# Nanobody substitutions against a Piscirickettsia salmonis acetyltransferase

The target was a GNAT-family acetyltransferase from Piscirickettsia salmonis, possibly one domain of the full protein. The site lay across two helical stretches and the nearby chain ends.

Target sequence: MAYRIEKLKRSHDRKRFDCGVDRVNQYLQKVARQQNDDSESGTIVYCLVDDSQPKTILGFFSLHSTRESLNPVLKKASTKAVGCLLVGWLGVDKDAQSMGIGKVLIHDIFIKFIDYDQMFAAIILDAITDDDRLIKFYKRMGFRTLTDNRYFVTLKTVWATLSEND

Starting nanobody (VHH, 122 residues): QVQLQESGGGSVQAGGSLTLSCAASGYTSNLVFTGWFRQAPGKENEGVAAIPRNSNSATYADSVKGRFTISRDNAKDTVYLRMNSLKPEDTAIYYCASLTWENERLSFALYWGQGTQVTVSS

Co-folded model of the target and the binder:
């Protein structure tokens, strides 16, 4: 069997997906298709599937273009907001959570970020809950606190993280 | 699996130039990026430069910016590191490494070459 990450398609079974967080489930089930299909939304949704069961969503993430001030943490001379790649939503199905899929999704986001030829200054995400396990996971992937519940990682850190694969 | 073969290392006087090559063979269709790393005597392994397979979004260590250029030829599955204005502190064993998506293992794997010595004398 082989796994792949691909853009959200009509054939993907969004209704059966359950990551254990209602807001994340509802995004995938009710909003993600419309945003992915709307060229003006600036949103792309990606799903991880097993080729043997290609309708079953094992995990997903959404990417958005946004602007953010990085001045609080990077001490740049400019206070202007810069282009950032926002991970809007990320979820792994409960039945697949023991498979290391979270790391695979983050690594794929990192690869897409470097493939954008430096269009973005950073990747940012918001932790949806105060769950310490989730925050520790993001920190293991190289994310650092930007403000409150928002975390970031820069191109240098992305390259370092991808280069440390054993 | 992917196999990497470095070439182009050697000895050169300070201010000189060398070009390293990293030829990939084996299952190369899922390569994501290739990079150069170096280890000088008594120092930790340092990333030097890297380039994605599908974009020109190359990155460089601060110590080599403006002097080194990474490029690729996807038809030959080969990545090059052009090193100009070489300094004695560039002396190191240079390794290439490639990240590959391992479809059937649900993982990314990093493959390393065996290294090539670069020696820069003053």
């Amino acid at each position: 069997m082989a796994y792949r990450i691909e853009k959200l398609k009509r054939s993907h079974d969004r209704k059966r997906f359950d990551c254990g967080v209602d807001r994340v489930n509802q995004y995938l089930q009710k909003v993600a298709r419309q945003q992915n299909d709307d060229s003006e939304s600036g949103t792309i949704v990606y799903c991880l599937v097993d080729d043997s069961q290609p309708k079953t969503i094992l995990g997903f993430f959404s990417l958005h273009s946004t602007r953010e001030s990085l001045n609080p943490v990077l001490k740049k001379a400019s206070t202007k907001a810069v282009g950032c790649l926002l991970v809007g939503w990320l979820g792994v199905d409960k039945d697949a959570q023991s498979m290391g899929i979270g790391k695979v999704l983050i690594h794929d986001i990192f690869i897409k970020f470097i493939d954008y030829d430096q269009m973005f200054a950073a990747i940012i995400l918001d932790a949806i809950t105060d769950d310490d396990r989730l925050i520790k996971f993001y920190k293991r992937m190289g994310f650092r606190t930007l403000t409150d519940n928002r975390y970031f990682v820069t191109l240098k850190t992305v390259w370092a993280t991808l280069s440390e694969n054993d | 699996q992917v196999q990497l073969q470095e070439s182009g290392g050697g000895s050169v006087q300070a201010g000189g130039s060398l070009t390293l090559s990293c030829a990939a063979s084996g299952y190369t269709s899922n390569l994501v990026f290739t990079g150069w790393f170096r280890q000088a005597p008594g120092k930790e392994n340092e990333g030097v430069a890297a380039i994605p397979r599908n974009s020109n979004s190359a990155t460089y260590a601060d110590s080599v910016k403006g002097r080194f250029t990474i490029s690729r030829d996807n038809a030959k599955d080969t990545v090059y590191l052009r090193m100009n204005s070489l300094k004695p502190e560039d002396t190191a064993i240079y390794y290439c490494a490639s990240l590959t998506w391992e479809n059937e293992r649900l993982s990314f794997a990093l493959y390393w070459g065996q290294g090539t010595q670069v020696t820069v004398s003053s």

Numbering is sequential along each chain, without an antibody scheme. All structures and binding outcomes here were computed, and none was measured.

The nanobody's CDR3 initially lay against target Tyr3 and the helix bearing Val104, His107 and Ile111. CDR2 met target Ile114, Asp115, Asp117 and Trp159, while CDR1 touched Ile111, Trp159 and Leu162. Each candidate was built on the running best and compared with it.

## L106P/L110R

L106P/L110R was predicted to strengthen binding greatly. In CDR3, Leu110 had only packed against target Asn165. Arg110 formed a salt bridge with target Asp166 and hydrogen-bonded to the backbone of Leu162 and Glu164, chemistry that suits an acidic chain end. Pro106 kept only target Tyr3 from leucine's broad hydrophobic contact, but may have stiffened the loop. Neither substitution was isolated, and both entered the running best.

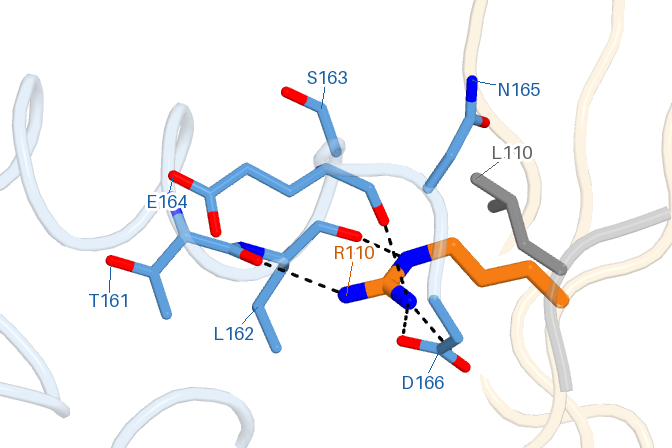
L110R beside target Leu162, Glu164 and Asp166, with the old side chain gray, the new one orange and target residues blue. Here and below, any dashes link polar atoms that lie close in one sampled model; the discussion ignores those that don't recur across predictions.

## V32W/W101V/E104W/R105I

V32W/W101V/E104W/R105I underperformed badly in silico, and the nanobody could not be placed reliably. Binder Val32 had rested on target Ile111, while binder Trp101 had packed against target Tyr3, Leu48 and Val104. Added bulk in CDR1 or lost bulk in CDR3 might have spoiled the fit, though the two peripheral substitutions could also have contributed.

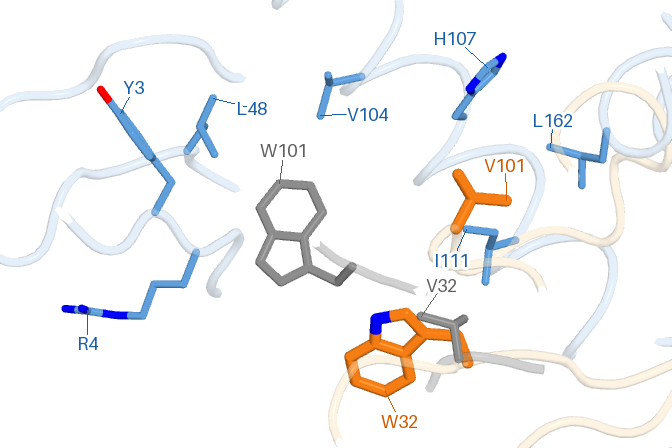
W101V and V32W laid onto the earlier pose, near target Tyr3, Leu48, Val104 and Ile111.

## F33N/F108L

F33N/F108L was a much poorer predicted binder, with no dependable binding geometry. Binder Phe33 had touched target Leu162, and binder Phe108 had covered target Val104, His107, Asp108 and Ile111. Removing both rings plausibly cost too much packing surface.

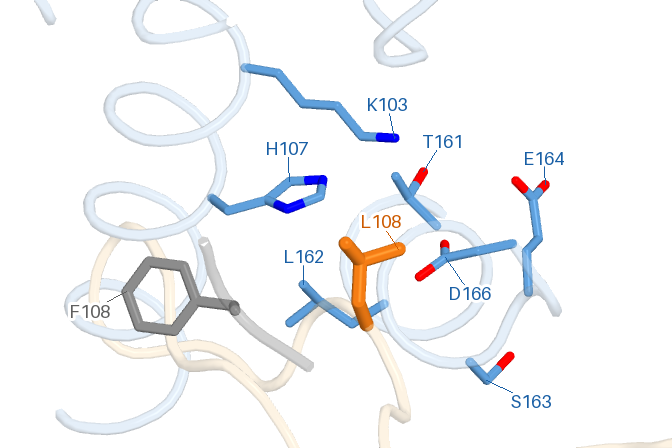
F108L laid onto the earlier pose, with target Lys103, His107 and Leu162.

## T59M/L99Y/P106E/R110L

T59M/L99Y/P106E/R110L was predicted to weaken binding sharply, and its placement was uncertain. Leucine at binder position 110 could not reproduce arginine's polar contacts, and Glu106 put a charge where proline had met target Tyr3. The other substitutions enlarged side chains already resting on target Leu155 and Trp159 (binder Thr59) and Ile111 (binder Leu99). No single cause could be assigned.

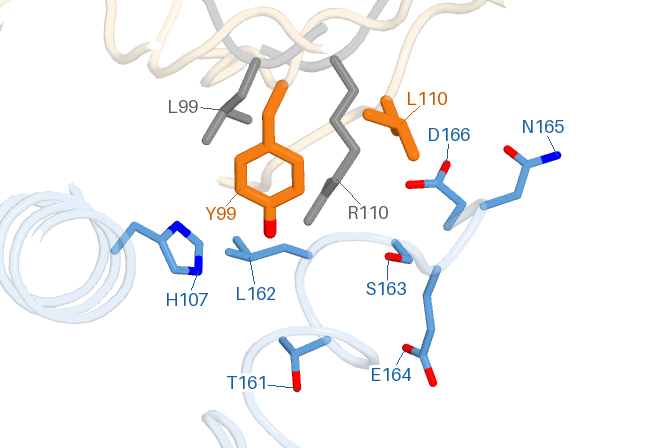
R110L and L99Y with target His107, Leu162, Glu164 and Asp166.

## F33Y/L99K/F108Y/R110H

F33Y/L99K/F108Y/R110H fell far below the running best in silico and yielded no trustworthy complex. Binder Lys99 introduced charge where leucine had met hydrophobic target Ile111, while His110 lacked arginine's reach and dependable charge for target Asp166. Either could have hurt, and the effects of the two added tyrosine hydroxyls could not be separated from theirs.

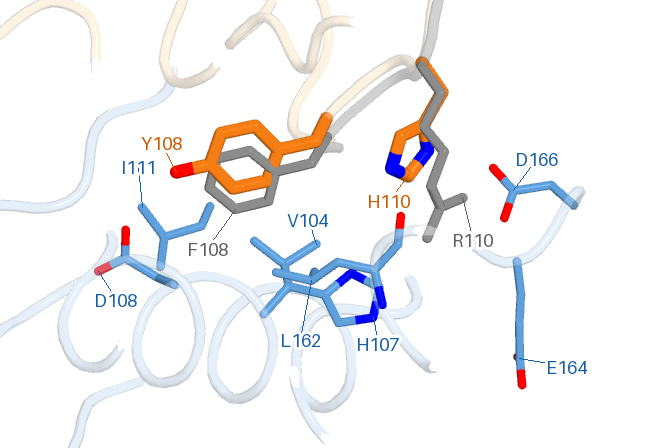
F108Y and R110H laid onto the earlier pose, near target His107, Asp108, Ile111 and Asp166.

## A50L/F108G

A50L/F108G made a far poorer predicted binder, whose orientation remained unresolved. Glycine removed the binder's ring from the target helix around His107 and Ile111. In CDR2, leucine may also have crowded target Trp159, which the small Ala50 had touched.

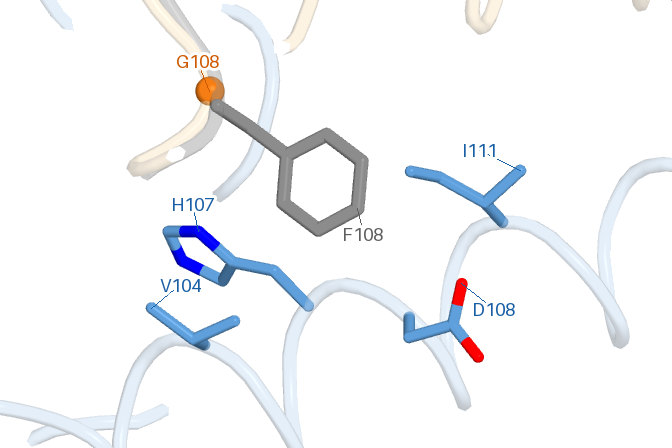
F108G laid onto the earlier pose, facing target Val104, His107, Asp108 and Ile111.

## P52I/A58K/E104T/F108Y

P52I/A58K/E104T/F108Y outperformed the running best in silico. Binder Tyr108 retained packing on target His107, Asp108 and Ile111, lost Val104, and added a hydrogen bond to Asp108. Binder Ile52 packed against target Asp115, which proline had only grazed, while binder positions 58 and 104 stayed peripheral. The hydroxyl and closer CDR2 packing were plausible contributors, although neither was tested alone. All four substitutions were carried forward.

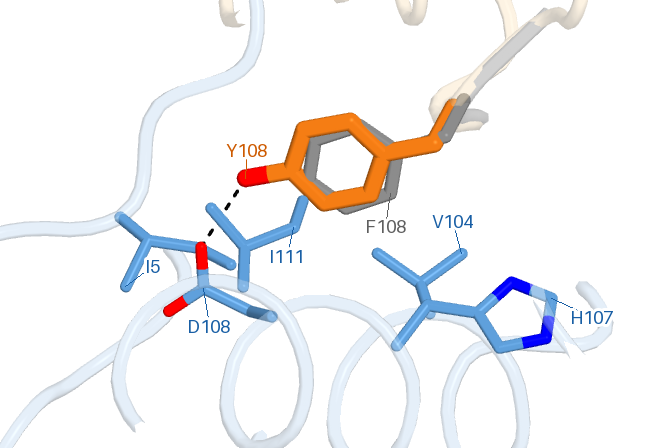
F108Y against target Val104, His107, Asp108 and Ile111.

## I52A/S57T/W101R/P106L

I52A/S57T/W101R/P106L was predicted to weaken binding. The nanobody shifted, and its Arg101 lost tryptophan's contacts with target Tyr3, Leu48 and Val104. Binder Ala52 no longer packed on target Asp115, and binder positions 55 and 57 both lost hydrogen bonds to that aspartate. New contacts, from binder Thr57 to target Ile114 and Gln118 and from binder Leu106 to the target's first strand, apparently did not compensate.

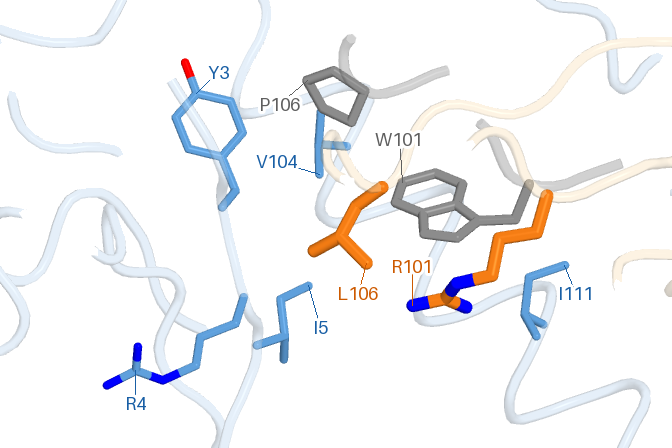
P106L and W101R near target Tyr3, Arg4, Ile5, Val104 and Ile111, with the old binder laid onto the new pose.

## S57T

S57T alone gave a better predicted binder. In CDR2, Thr57 kept serine's hydrogen bond to target Asp115, added one to that residue's backbone, and packed against Asp117. Binder Phe33 also gained contact with target Ile114. Threonine's methyl group may have added packing while steadying the hydroxyl, a benefit that could have been masked in the previous, shifted candidate. This became the running best.

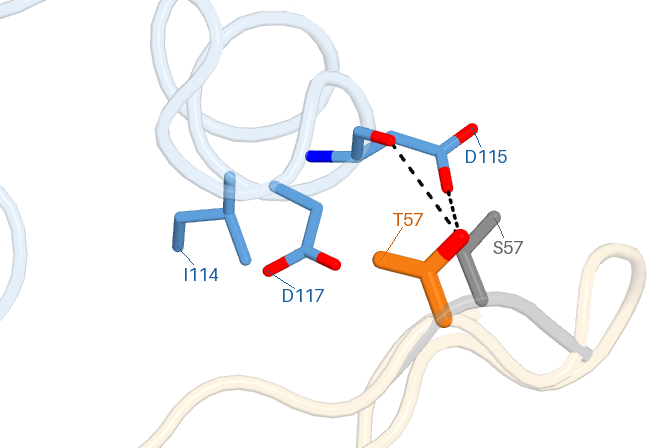
S57T beside target Ile114, Asp115 and Asp117.

## P106Y/Y108F

P106Y/Y108F was predicted to weaken binding severely, leaving no credible docked arrangement. Binder Phe108 lacked the hydroxyl that had bonded to target Asp108, and a large ring replaced the compact proline beside target Tyr3 and Leu48. Because phenylalanine had supported a stable pose earlier, Tyr106 was the likelier cause.

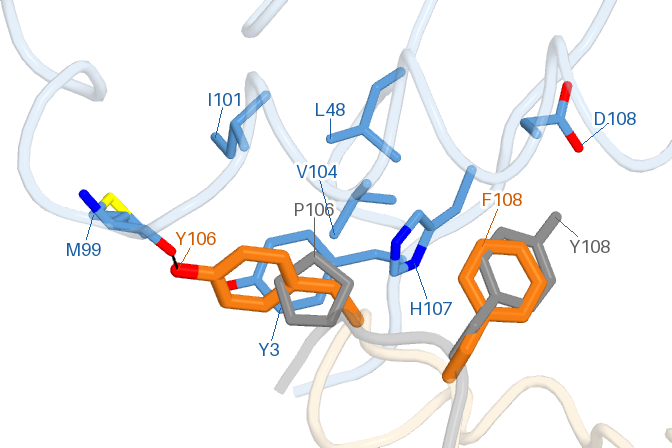
P106Y and Y108F with target Tyr3, Leu48, His107 and Asp108.

## R105L/P106Y

R105L/P106Y underperformed by a wide margin in silico, again without a reliable pose. Binder Arg105 had only brushed target Tyr3 and Met99. The repeat loss with Tyr106 suggested that this part of CDR3 could not accommodate an aromatic ring, although that substitution was never tested alone.

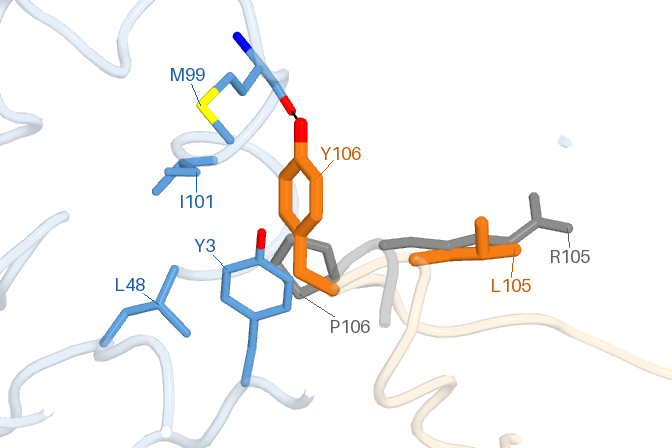
P106Y and R105L near target Tyr3, Leu48, Met99 and Ile101.

## T104Y

T104Y was a much poorer predicted binder. Both threonine and tyrosine made only marginal contact near target Tyr3, so local contacts did not explain the loss. Farther away, binder Phe33 lost target Ile114, while binder Ile52 lost its packing on target Asp115 and Thr57 a hydrogen bond to it. The bulky ring may have altered how the whole nanobody sat.

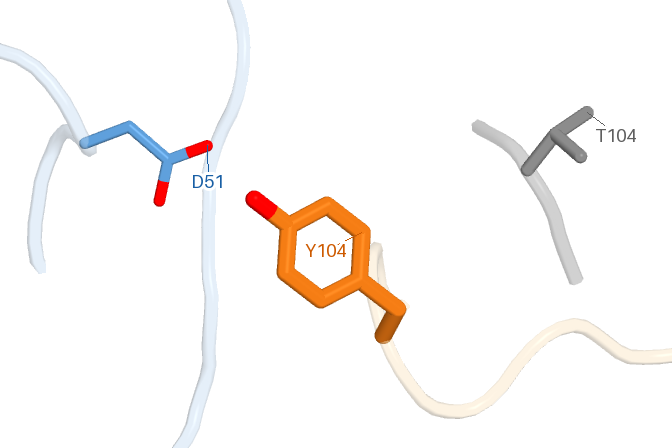
T104Y with target Asp51, the old binder laid onto the new pose.

## R53K/W101R

R53K/W101R left predicted binding about unchanged. Binder position 53 made no consistent contact with either side chain. The nanobody shifted, and Arg101 exchanged tryptophan's contacts around target Tyr3 for a salt bridge with Asp115. Binder Ile52 and Ser55 lost their contacts with that aspartate, while Phe33 gained target Trp159. The trades seemed to balance, and the running best was retained.

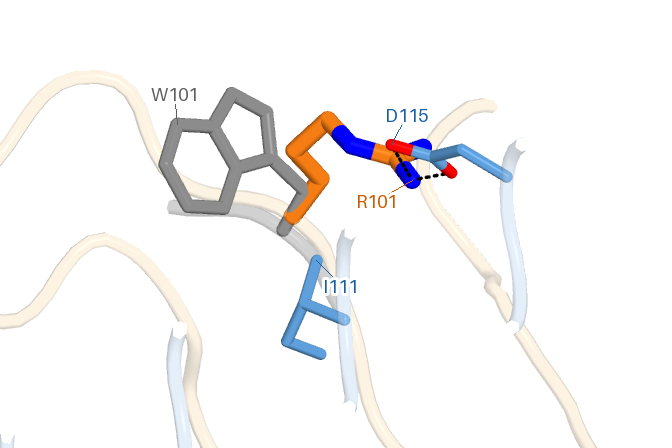
W101R near target Ile111 and Asp115, with the old binder laid onto the new pose.

## T57W/K58S

T57W/K58S was predicted to weaken binding substantially. Binder Trp57 still packed on target Asp117 but lost both of threonine's hydrogen bonds to Asp115. Binder position 58 remained marginal, so the loss of the small hydroxyl side chain at 57 was the more plausible explanation.

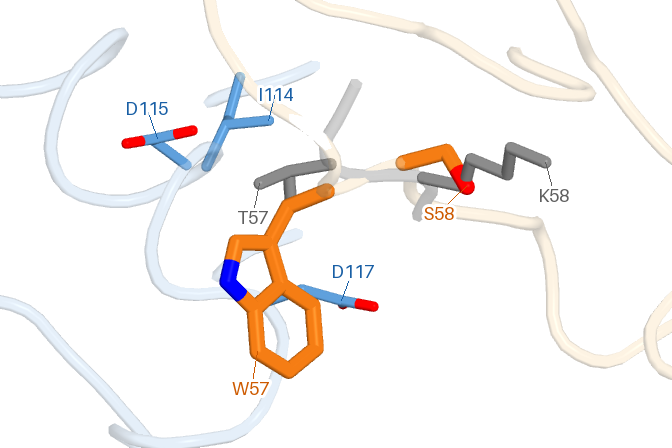
T57W and K58S beside target Ile114, Asp115 and Asp117.

## L99V/S107P

L99V/S107P strongly underperformed in silico. Binder Pro107 gained packing on target Tyr3, Met99, Gly100 and Val104, where serine had made little contact. However, the shorter binder Val99 scarcely reached target Ile111, and binder Trp101 lost target Leu48 as its contacts rearranged. Proline may have reshaped CDR3 unfavorably, but its effect could not be separated from valine's.

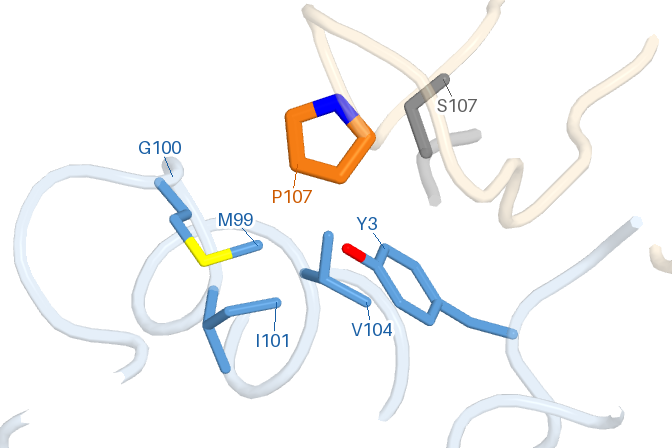
S107P against target Tyr3, Met99, Gly100 and Val104.

## The final design

The best design overall carried P52I/S57T/A58K/E104T/P106P-free numbering aside, seven substitutions in all: P52I/S57T/A58K/E104T/L106P/F108Y/L110R. It was a far better predicted binder than the start, with a confidently modelled interface.

Final sequence: QVQLQESGGGSVQAGGSLTLSCAASGYTSNLVFTGWFRQAPGKENEGVAAIIRNSNTKTYADSVKGRFTISRDNAKDTVYLRMNSLKPEDTAIYYCASLTWENTRPSYARYWGQGTQVTVSS

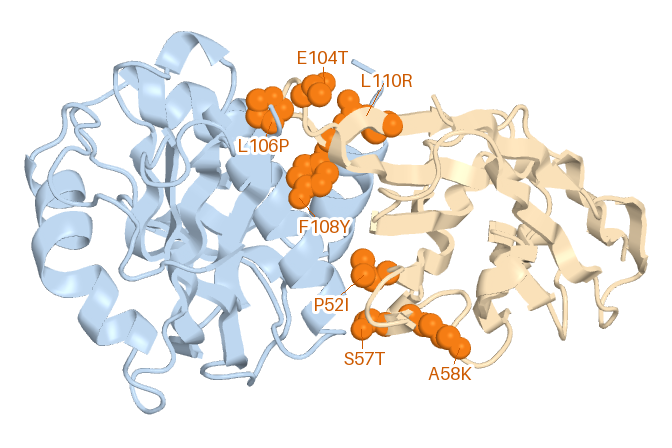
The final complex, with the target pale blue, the binder pale orange and side chains differing from the start as orange spheres.

## What the predictions favored

On the target's central helix, the predictions favored an aromatic residue at binder position 108, with tyrosine able to cover His107 and Ile111 while bonding to Asp108. Binder Val32, Phe33 and Leu99 supplied hydrophobic packing on target Ile111 and Ile114. Target Asp115 was best served by small hydroxyl side chains at binder positions 55 and 57, especially Thr57, with Ile52 alongside.

At the target's N-terminal strand, the favored arrangement used binder Trp101 and compact Pro106 against Tyr3 and Leu48, although Arg101 supported a comparable alternative pose in one candidate. At the C-terminus, it used binder Arg110 to hydrogen-bond to the target backbone. That arginine's early salt bridge was absent from the final model, where it lay near the like-charged target Lys103.

The predictions argued most directly against tyrosine at binder position 104. With less certainty, because the substitutions came in groups, they also disfavored large rings at 57 or 106, proline at 107, loss of the ring at 108, and replacement of Leu99 or Arg110.